Researcher: The target is a RelE/ParE family toxin from Yokenella regensburgei. Where is the site?

Modeller: It spans the N-terminal segment, neighbouring strands and a helical face. Structures and binding changes here are all computed by a structure prediction model, not measured.

Researcher: The target sequence is: MMKYLSFIETPLFSRDRHSVMEEDEFQELQSYLLEHHEHGYVIAGTGGCQKIRWSRRNVAGKRGGIRVIYYVRLCSEKIYLLMVYPKNVKDDLTEKEKQAIAKVIHTLR

The starting antibody Fv is: VH: QVQLVQSGAEVKKPGSSVKVSCKASGGTFSRYVISWVRQAPGQGLEWMGGIFPFVDGTNYAQKFQGRVTITADESTSTAYMELSSLRSEDTAVYYCARERLRLYTNRLDYWGRGTLVTVSS VL: DIQMTQSPSTLSASVGDRVTITCRASEGILDQLAWYQQKPGKAPKLLIYKADTLQSGVPSRFSGSRSGTEFTLTISSLQPDDFATYYCQQLLKTPKTFGGGTKVEIK

Predicted structure:
Amino acid sequence: MMKYLSFIETPLFSRDRHSVMEEDEFQELQSYLLEHHEHGYVIAGTGGCQKIRWSRRNVAGKRGGIRVIYYVRLCSEKIYLLMVYPKNVKDDLTEKEKQAIAKVIHTLR
Amino acid sequence: QVQLVQSGAEVKKPGSSVKVSCKASGGTFSRYVISWVRQAPGQGLEWMGGIFPFVDGTNYAQKFQGRVTITADESTSTAYMELSSLRSEDTAVYYCARERLRLYTNRLDYWGRGTLVTVSS
Amino acid sequence: DIQMTQSPSTLSASVGDRVTITCRASEGILDQLAWYQQKPGKAPKLLIYKADTLQSGVPSRFSGSRSGTEFTLTISSLQPDDFATYYCQQLLKTPKTFGGGTKVEIK
């Protein structure tokens, strides 16, 4: 029996999302994650967080990439949206950032 | 704008089934969960389950698992709730409501008027 | 299942009174709580979502707050239109349980 997942945004995600995508594109990102969340890259050292690449439609028609960091907790039917940022601002998470995310994930249990 | 139009009142005998419809207009049907909530006379609200048409996914309250079936028809923008093996305790007003799945928008923001289902011998 | 303990079950008040209604969740639900108003024979009406955010078109005399797992609906100055039953609902986990309701009656 198929269940549906729903979303929870961290305050950090909500703040930064407004600077990187419009509401309509955010709805498309959510639709993508509902179907494809299992295909994200698992980030070592974070307690199971995943990363995907997202191509923004409205950034001057460029294939400008952003990264979305999320955590799926199937037992509560949730996708936690943790971070979002443009690729040109940040390449990969630092070890300090990975540790901070791991702490956040621990509190979501 | 957003409207949820439910089917009319029904009188049923114990042991039978009822199927209530909820037609949505004024929005993109597939992008929202349609939730079903019932209220027995003089009682509080009880969440039964919901359907997210985009993924054809359903979540049910365990209390109703095995007796309730929630479906949707995207071509008519209509959700259905079917409750089987009816008992007198199932006498209630059955509401459909629209639910958003985001943290900052999760809420039942639009409700149907309700469908009274009366179960009596 | 997350239990939502709502209090009081009934309260009597006069026009102009400050009214406070409380819901306590049996476990953490973050800010995933909504408040609804229901009048006899009518469907519930959304007042507040995300614990403290007013739904569009709802008068500013309504407000919500959160302290841990305890949530409060406040009506700063009760109006005649506010005599109704109020429900909280958690929307974090299935089933999306409601509190038992608070009937606000004229004194």
């Amino acid at each position: 029996m198929m269940k549906y997942l729903s979303f929870i945004e961290t305050p950090l995600f909500s703040r930064d999302r407004h600077s990187v995508m419009e509401e309509d594109e955010f709805q498309e990102l959510q639709s993508y994650l509902l179907e494809h969340h299992e295909h994200g890259y698992v980030i070592a050292g974070t307690g199971g967080c995943q990363k995907i690449r997202w191509s923004r439609r409205n950034v001057a028609g460029k294939r400008g990439g952003i990264r979305v960091i999320y955590y799926v907790r199937l037992c509560s039917e949730k996708i936690y949206l943790l971070m979002v940022y443009p690729k040109n601002v940040k390449d990969d998470l630092t070890e300090k950032e990975k540790q901070a995310i791991a702490k956040v994930i621990h509190t979501l249990r | 704008q957003v409207q949820l139009v439910q089917s009319g009142a029904e009188v049923k005998k114990p042991g039978s089934s009822v199927k209530v419809s909820c037609k949505a207009s004024g929005g993109t049907f597939s992008r929202y969960v349609i939730s079903w909530v019932r209220q027995a006379p003089g009682q509080g609200l009880e969440w039964m389950g919901g359907i997210f048409p985009f993924v054809d996914g359903t979540n049910y309250a365990q209390k109703f698992q095995g007796r309730v079936t929630i479906t949707a028809d995207e071509s008519t923008s209509t959700a259905y709730m079917e409750l089987s093996s009816l008992r007198s305790e199932d006498t209630a007003v059955y509401y459909c409501a629209r639910e958003r799945l985001r943290l900052y928008t999760n809420r039942l923001d639009y409700w149907g008027r309700g469908t009274l289902v009366t179960v009596s011998s | 299942d997350i239990q939502m303990t709502q209090s009081p079950s009934t309260l009597s008040a006069s026009v102009g009174d400050r009214v406070t209604i409380t819901c306590r969740a049996s476990e953490g639900i973050l800010d995933q709580l909504a408040w609804y108003q229901q009048k006899p024979g009518k469907a519930p009406k959304l007042l507040i979502y995300k614990a403290d955010t007013l739904q569009s078109g709802v008068p500013s005399r309504f407000s919500g707050s959160r302290s841990g797992t305890e949530f409060t609906l406040t009506i700063s100055s009760l109006q005649p239109d506010d005599f109704a039953t109020y429900y909280c609902q958690q929307l974090l986990k299935t089933p999306k349980t409601f509190g038992g309701g608070t009937k606000v009656e004229i004194k």

Numbering is sequential along each chain. HC and LC mark heavy- and light-chain residues; unmarked residues are the target's.

How do HC Gly50 to Phe and LC Lys93 to Ser change affinity? The glycine grazes Tyr4, and the lysine sits near like-charged Arg73.

Modeller: They probably lower it sharply, and no reliable pose emerges. A ring may crowd Tyr4, outweighing any relief of charge repulsion.

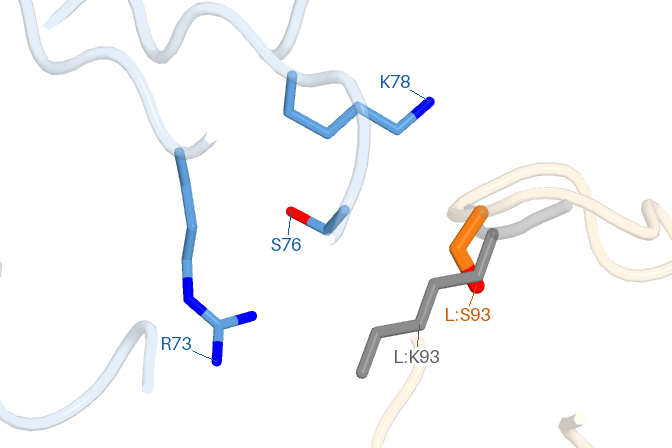
LC Lys93 to Ser near Arg73 and Lys78, with the old side chain gray, the new orange and target residues blue. In every panel, a dashed line is a polar contact in that particular model; only those that persist from model to model count as bonds in the text.

Researcher: Gain, loss or wash for HC Gly50 to Gln, HC Leu103 to Ile and LC Leu91 to Ile? The originals brush Tyr4, rest on Glu9 and skim Lys78, respectively.

Modeller: A predicted loss. The isoleucines make backbone hydrogen bonds to Glu9 and Lys78, but the glutamine finds no steady partner. The pose shifts, sacrificing contacts with Tyr4 and Met2, which may be the cost.

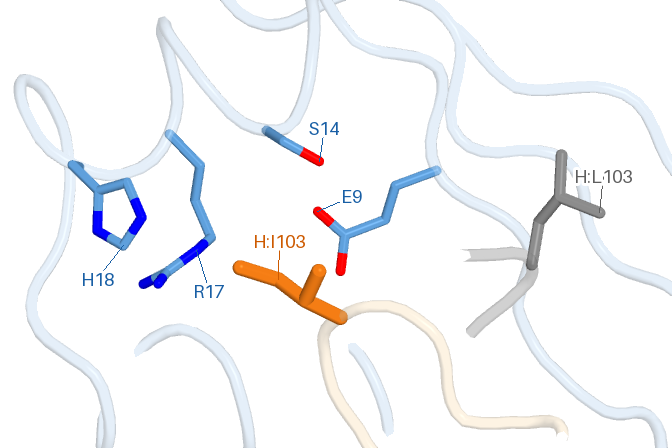
HC Leu103 to Ile with Glu9, Ser14 and Arg17.

Researcher: True or false: HC Thr28 to Ser and HC Leu103 to Pro change binding very little. The threonine has no steady contact; the leucine lies against Glu9.

Modeller: False; predicted binding improves, and this becomes the best design so far. The serine stays free and the proline only grazes Glu9, but HC Arg102 now hydrogen-bonds to Gln27 and leaves like-charged Arg17. Proline may favorably shape CDR-H3.

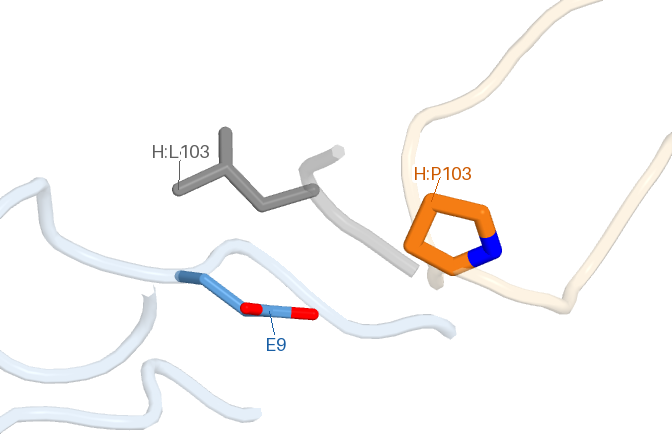
HC Leu103 to Pro beside Glu9.

Researcher: Keep, cut or indifferent on HC Phe52 to Asp and HC Thr58 to Ile? The ring contacts Tyr4 and Leu34; the threonine touches Met1 and pairs backbones with Met2.

Modeller: Cut; modelled binding is far worse, with no dependable pose. Burying a charge against that hydrophobic patch is a plausible cause.

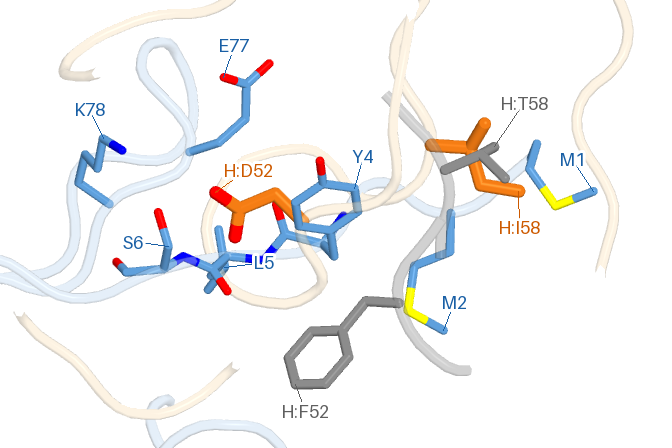
HC Phe52 to Asp and HC Thr58 to Ile near Met1, Met2 and Tyr4.

Researcher: Do HC Gly57 to Ala, HC Arg102 to Gly and LC Leu92 to Phe hold the target more firmly? The glycine skims Met2 through Tyr4, the arginine meets Glu23 and Gln27, and the leucine touches Ile8.

Modeller: No, less firmly, by prediction. Alanine fits against Met2 through Tyr4 and phenylalanine against Lys78, but the new glycine only brushes Phe7 and Gln30. Lost contact and a floppier loop may outweigh those gains.

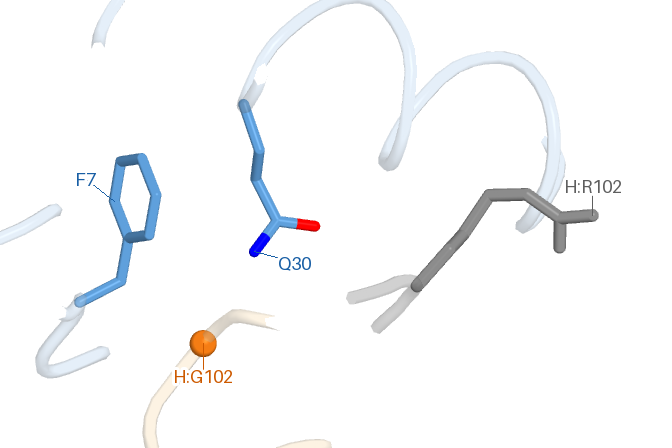
HC Arg102 to Gly with Phe7 and Gln30.

Researcher: True or false: HC Gly57 to Trp, HC Arg102 to Gln and LC Gln32 to Ile weaken binding. The first two have the contacts just described; LC Gln32 leans on Ile8.

Modeller: True, it is predicted to be much weaker, without a credible pose. Tryptophan may be too large beside the target's N-terminus.

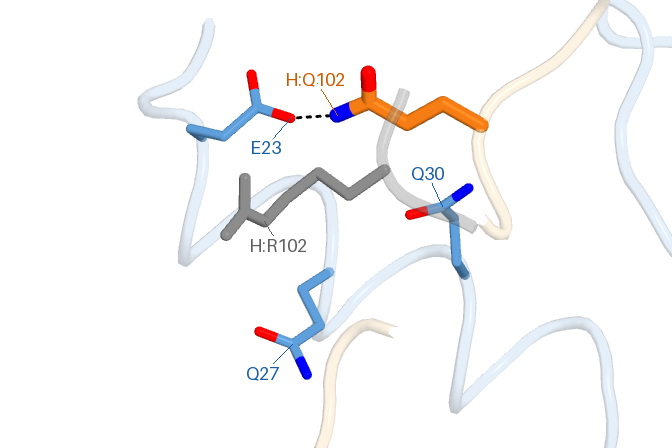
HC Arg102 to Gln with Glu23, Gln27 and Gln30.

Researcher: What do HC Gly50 to Asp, HC Gly57 to Leu and LC Leu30 to Phe do to affinity? Both glycines skirt Tyr4, and the leucine contacts Leu108.

Modeller: They probably lower it greatly; the pose is unresolved. Both glycine sites may lack room for bigger side chains.

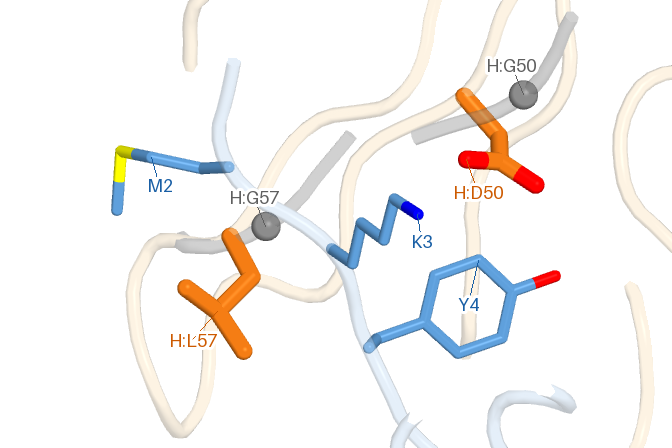
HC Gly57 to Leu and HC Gly50 to Asp beside Met2, Lys3 and Tyr4.

Researcher: Gain, loss or wash for HC Arg31 to Thr, HC Arg102 to Asp and HC Tyr104 to Leu? The arginines hydrogen-bond to Ser31 and Gln27, respectively; the tyrosine grazes Phe7 and Glu9.

Modeller: A large predicted loss, with no trustworthy pose. Aspartate could be repelled by Glu23, though nothing isolates that mutation.

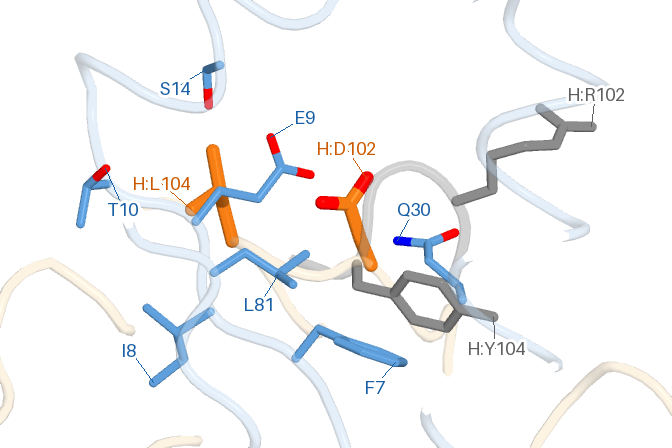
HC Tyr104 to Leu and HC Arg102 to Asp near Phe7, Glu9 and Gln30.

Researcher: True or false: HC Arg31 to Lys, HC Leu101 to Phe and HC Arg102 to Pro matter very little. These replace the same hydrogen-bonding arginines and a leucine that brushes Gln30.

Modeller: False; computed binding improves, and we carry all three forward. Lysine has no steady contact here, phenylalanine skims Gln27, Ser31 and Leu34, and proline nestles against Phe7, Gln27 and Gln30. HC Pro103 now pairs backbones with Phe7, and HC Tyr104 hydrogen-bonds to Glu9. Consecutive prolines may hold the loop against the target's strand.

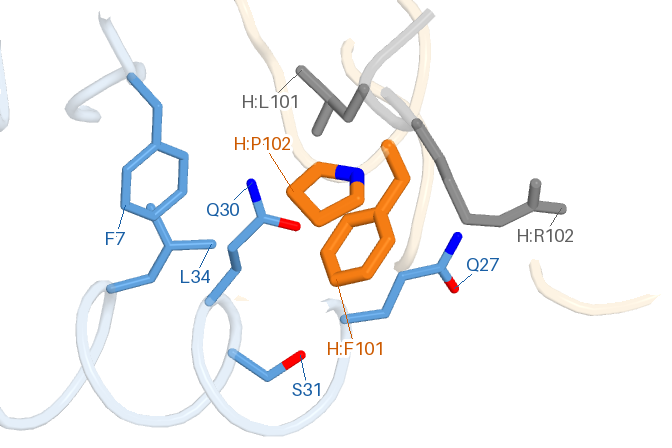
HC Arg102 to Pro and HC Leu101 to Phe with Phe7, Gln27, Gln30 and Leu34.

Researcher: Your call on HC Asn59 to Ile, HC Pro103 to Thr and HC Thr105 to Trp? They currently hydrogen-bond to the Tyr4 backbone, the Phe7 backbone and Lys78, respectively.

Modeller: Cut; predicted binding drops steeply and the pose becomes uncertain. Isoleucine cannot replace asparagine's side-chain hydrogen bond, threonine may loosen the loop, and tryptophan may crowd Ser6.

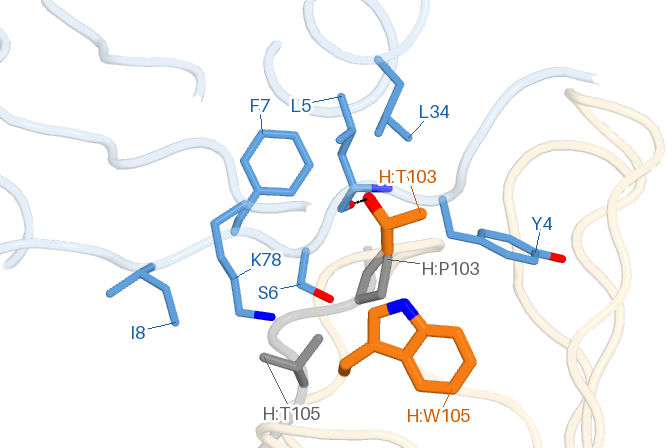
HC Pro103 to Thr and HC Thr105 to Trp near Ser6, Phe7 and Lys78.

Researcher: Is the grip firmer with HC Glu99 to Arg, HC Tyr104 to Gly and LC Gln32 to Arg? The glutamate grazes Tyr4, the tyrosine hydrogen-bonds to Glu9 and Gln30, and the glutamine touches Ile8.

Modeller: No, the modelled grip is far looser, with no convincing pose. Two added arginines may suit the surface near Lys78 poorly.

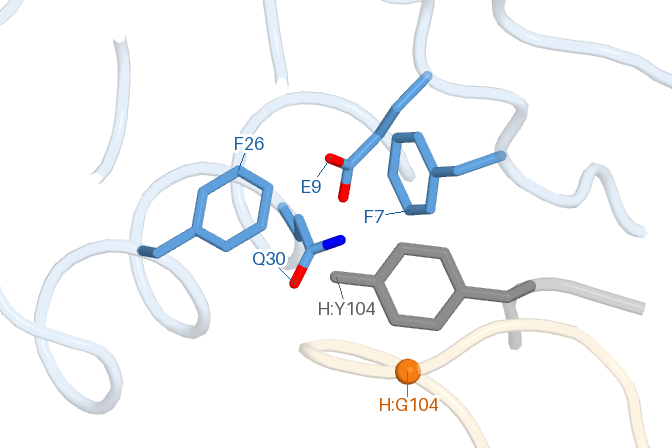
HC Tyr104 to Gly with Phe7, Glu9 and Gln30.

Researcher: True or false: HC Phe52 to Leu, HC Tyr104 to Gly and LC Leu91 to His weaken binding. The phenylalanine covers Tyr4 and Leu34, the tyrosine bonds as before, and the leucine makes a backbone hydrogen bond with Lys78.

Modeller: False, it is predicted to strengthen, making this the best design so far. Leucine and histidine preserve those contacts, while glycine merely brushes Ser6 and Phe7. HC Phe101 settles onto Gln30, and LC Lys96 no longer sits near like-charged Lys78. The tyrosine is dispensable here, which points to the arginines in the previous design.

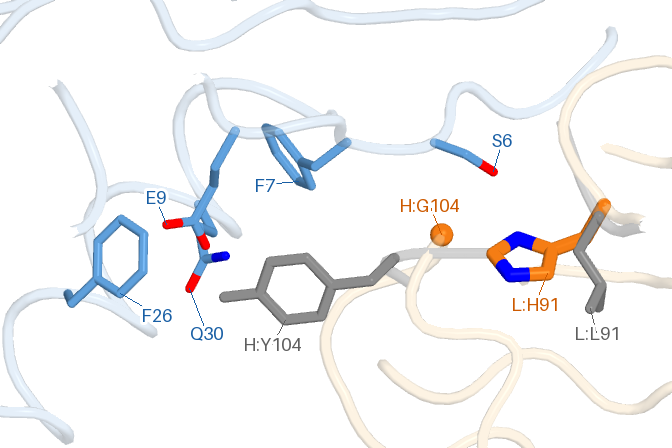
HC Tyr104 to Gly and LC Leu91 to His, with Ser6, Phe7 and Glu9.

Researcher: How does affinity respond to HC Leu52 to His, HC Phe54 to Val and HC Phe101 to Thr? All three originals touch Leu34.

Modeller: It probably falls sharply. Histidine retains Tyr4 and Leu34, but valine and threonine make only glancing contacts, and HC Pro103 loses its Phe7 hydrogen bond. The smaller side chains likely leave the helix poorly covered.

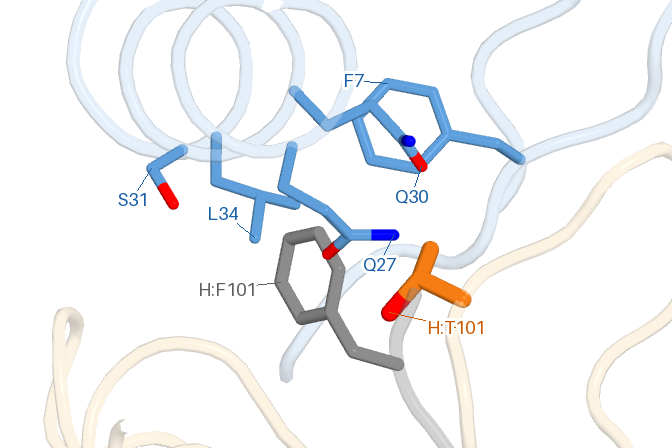
HC Phe101 to Thr with Gln27, Gln30 and Leu34.

Researcher: Gain, loss or wash for HC Leu52 to Phe, HC Phe54 to Ile and HC Asp56 to Pro? The leucine meets Tyr4 and Leu34, the ring Ser31 and Leu34, and the aspartate grazes Met2.

Modeller: A large computed loss. The restored phenylalanine keeps both contacts, but isoleucine finds no steady partner, proline just skims Met1 and Met2, and HC Val55 leaves Leu34. Losing the HC Phe54 ring or distorting CDR-H2 could explain it.

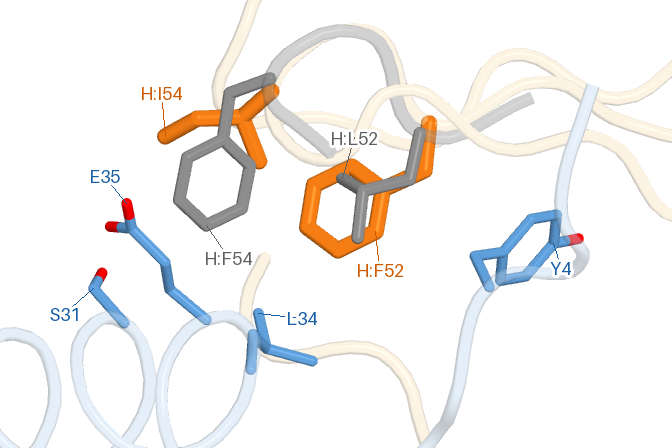
HC Leu52 to Phe and HC Phe54 to Ile with Tyr4, Ser31 and Leu34.

Researcher: True or false: HC Pro103 to Val and LC Leu92 to Arg barely alter binding. The proline touches Ser6, Phe7 and Leu34; the leucine has a backbone hydrogen bond with Lys78.

Modeller: False; predicted binding deteriorates greatly. Arginine bonds to Tyr80 instead, while valine makes only faint contacts and lacks the backbone pairing with Phe7. Proline's constrained geometry probably supports that pairing.

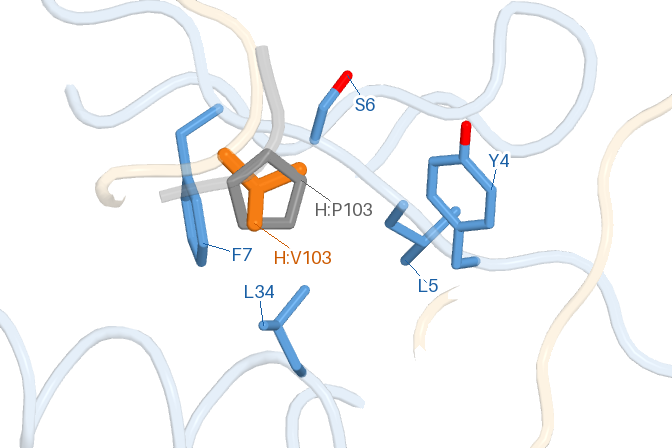
HC Pro103 to Val with Ser6, Phe7 and Leu34.

Researcher: Keep, cut or indifferent on HC Gly50 to Ser, HC Pro102 to Leu and LC Thr94 to Ile? The glycine brushes Tyr4, the proline rests on Phe7 and Gln30, and the threonine hydrogen-bonds to Glu77.

Modeller: Cut; expected binding is much worse. Serine gains a hydrogen bond to Tyr4, but leucine keeps only Gln30, isoleucine loses Glu77, and CDR-H2 contacts with Leu34 thin out. One new bond apparently cannot compensate.

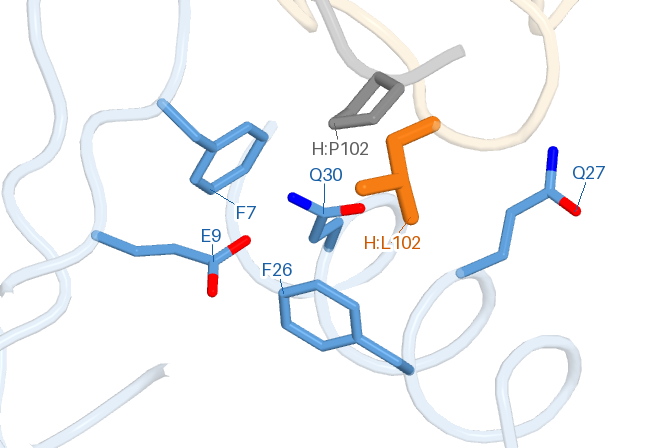
HC Pro102 to Leu with Phe7 and Gln30.

Researcher: Do HC Pro102 to Arg, HC Pro103 to Leu and HC Gly104 to Tyr, all starting residues, tighten binding? Both prolines sit against Phe7, which the glycine grazes.

Modeller: No, they are predicted to loosen it. Arginine forms a salt bridge with Glu23 and tyrosine bonds to Glu9, but leucine has no steady contact and HC Phe101 leaves Gln27 and Gln30. Loop fit seems to outweigh those polar contacts.

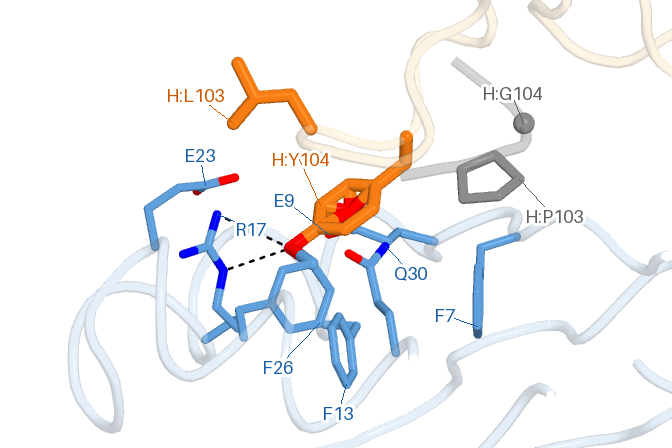
HC Gly104 to Tyr and HC Pro103 to Leu near Phe7, Glu9 and Gln30.

Researcher: Which design is best overall?

Modeller: The one carrying HC Ser28, Lys31, Leu52, Phe101, Pro102, Pro103 and Gly104, all heavy-chain changes, plus LC His91. It is predicted to bind far better than the start, with a confident interface.

Its sequence is: VH: QVQLVQSGAEVKKPGSSVKVSCKASGGSFSKYVISWVRQAPGQGLEWMGGILPFVDGTNYAQKFQGRVTITADESTSTAYMELSSLRSEDTAVYYCARERFPPGTNRLDYWGRGTLVTVSS VL: DIQMTQSPSTLSASVGDRVTITCRASEGILDQLAWYQQKPGKAPKLLIYKADTLQSGVPSRFSGSRSGTEFTLTISSLQPDDFATYYCQQHLKTPKTFGGGTKVEIK

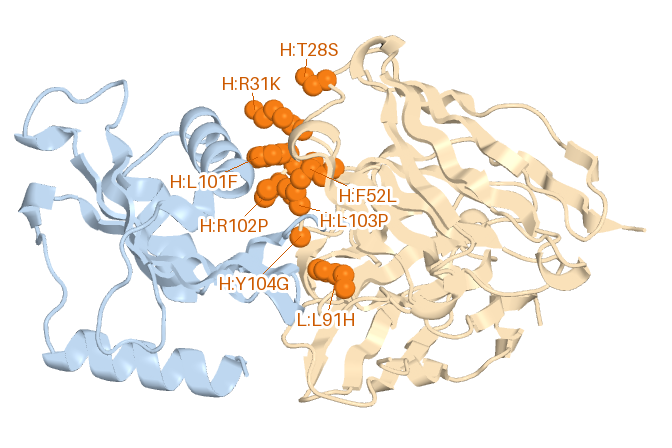
The final complex, with the target pale blue, the binder pale orange and side chains differing from the start as orange spheres.

Researcher: What does this target want from a binder?

Modeller: The predictions favor hydrophobic cover over Tyr4 and Leu34 from HC Leu52, with rings at HC 54 and 101 against the helix. They favor prolines at HC 102 and 103 beside Phe7, and hydrogen bonds from HC Asn59 to Tyr4, LC Thr94 to Glu77, and the backbone at LC 91 and 92 to Lys78. They disfavor replacing the glycines at HC 50 and 57, putting charge at HC 52 and adding arginines near Lys78. Since mutations come in groups, each single-position preference remains an inference.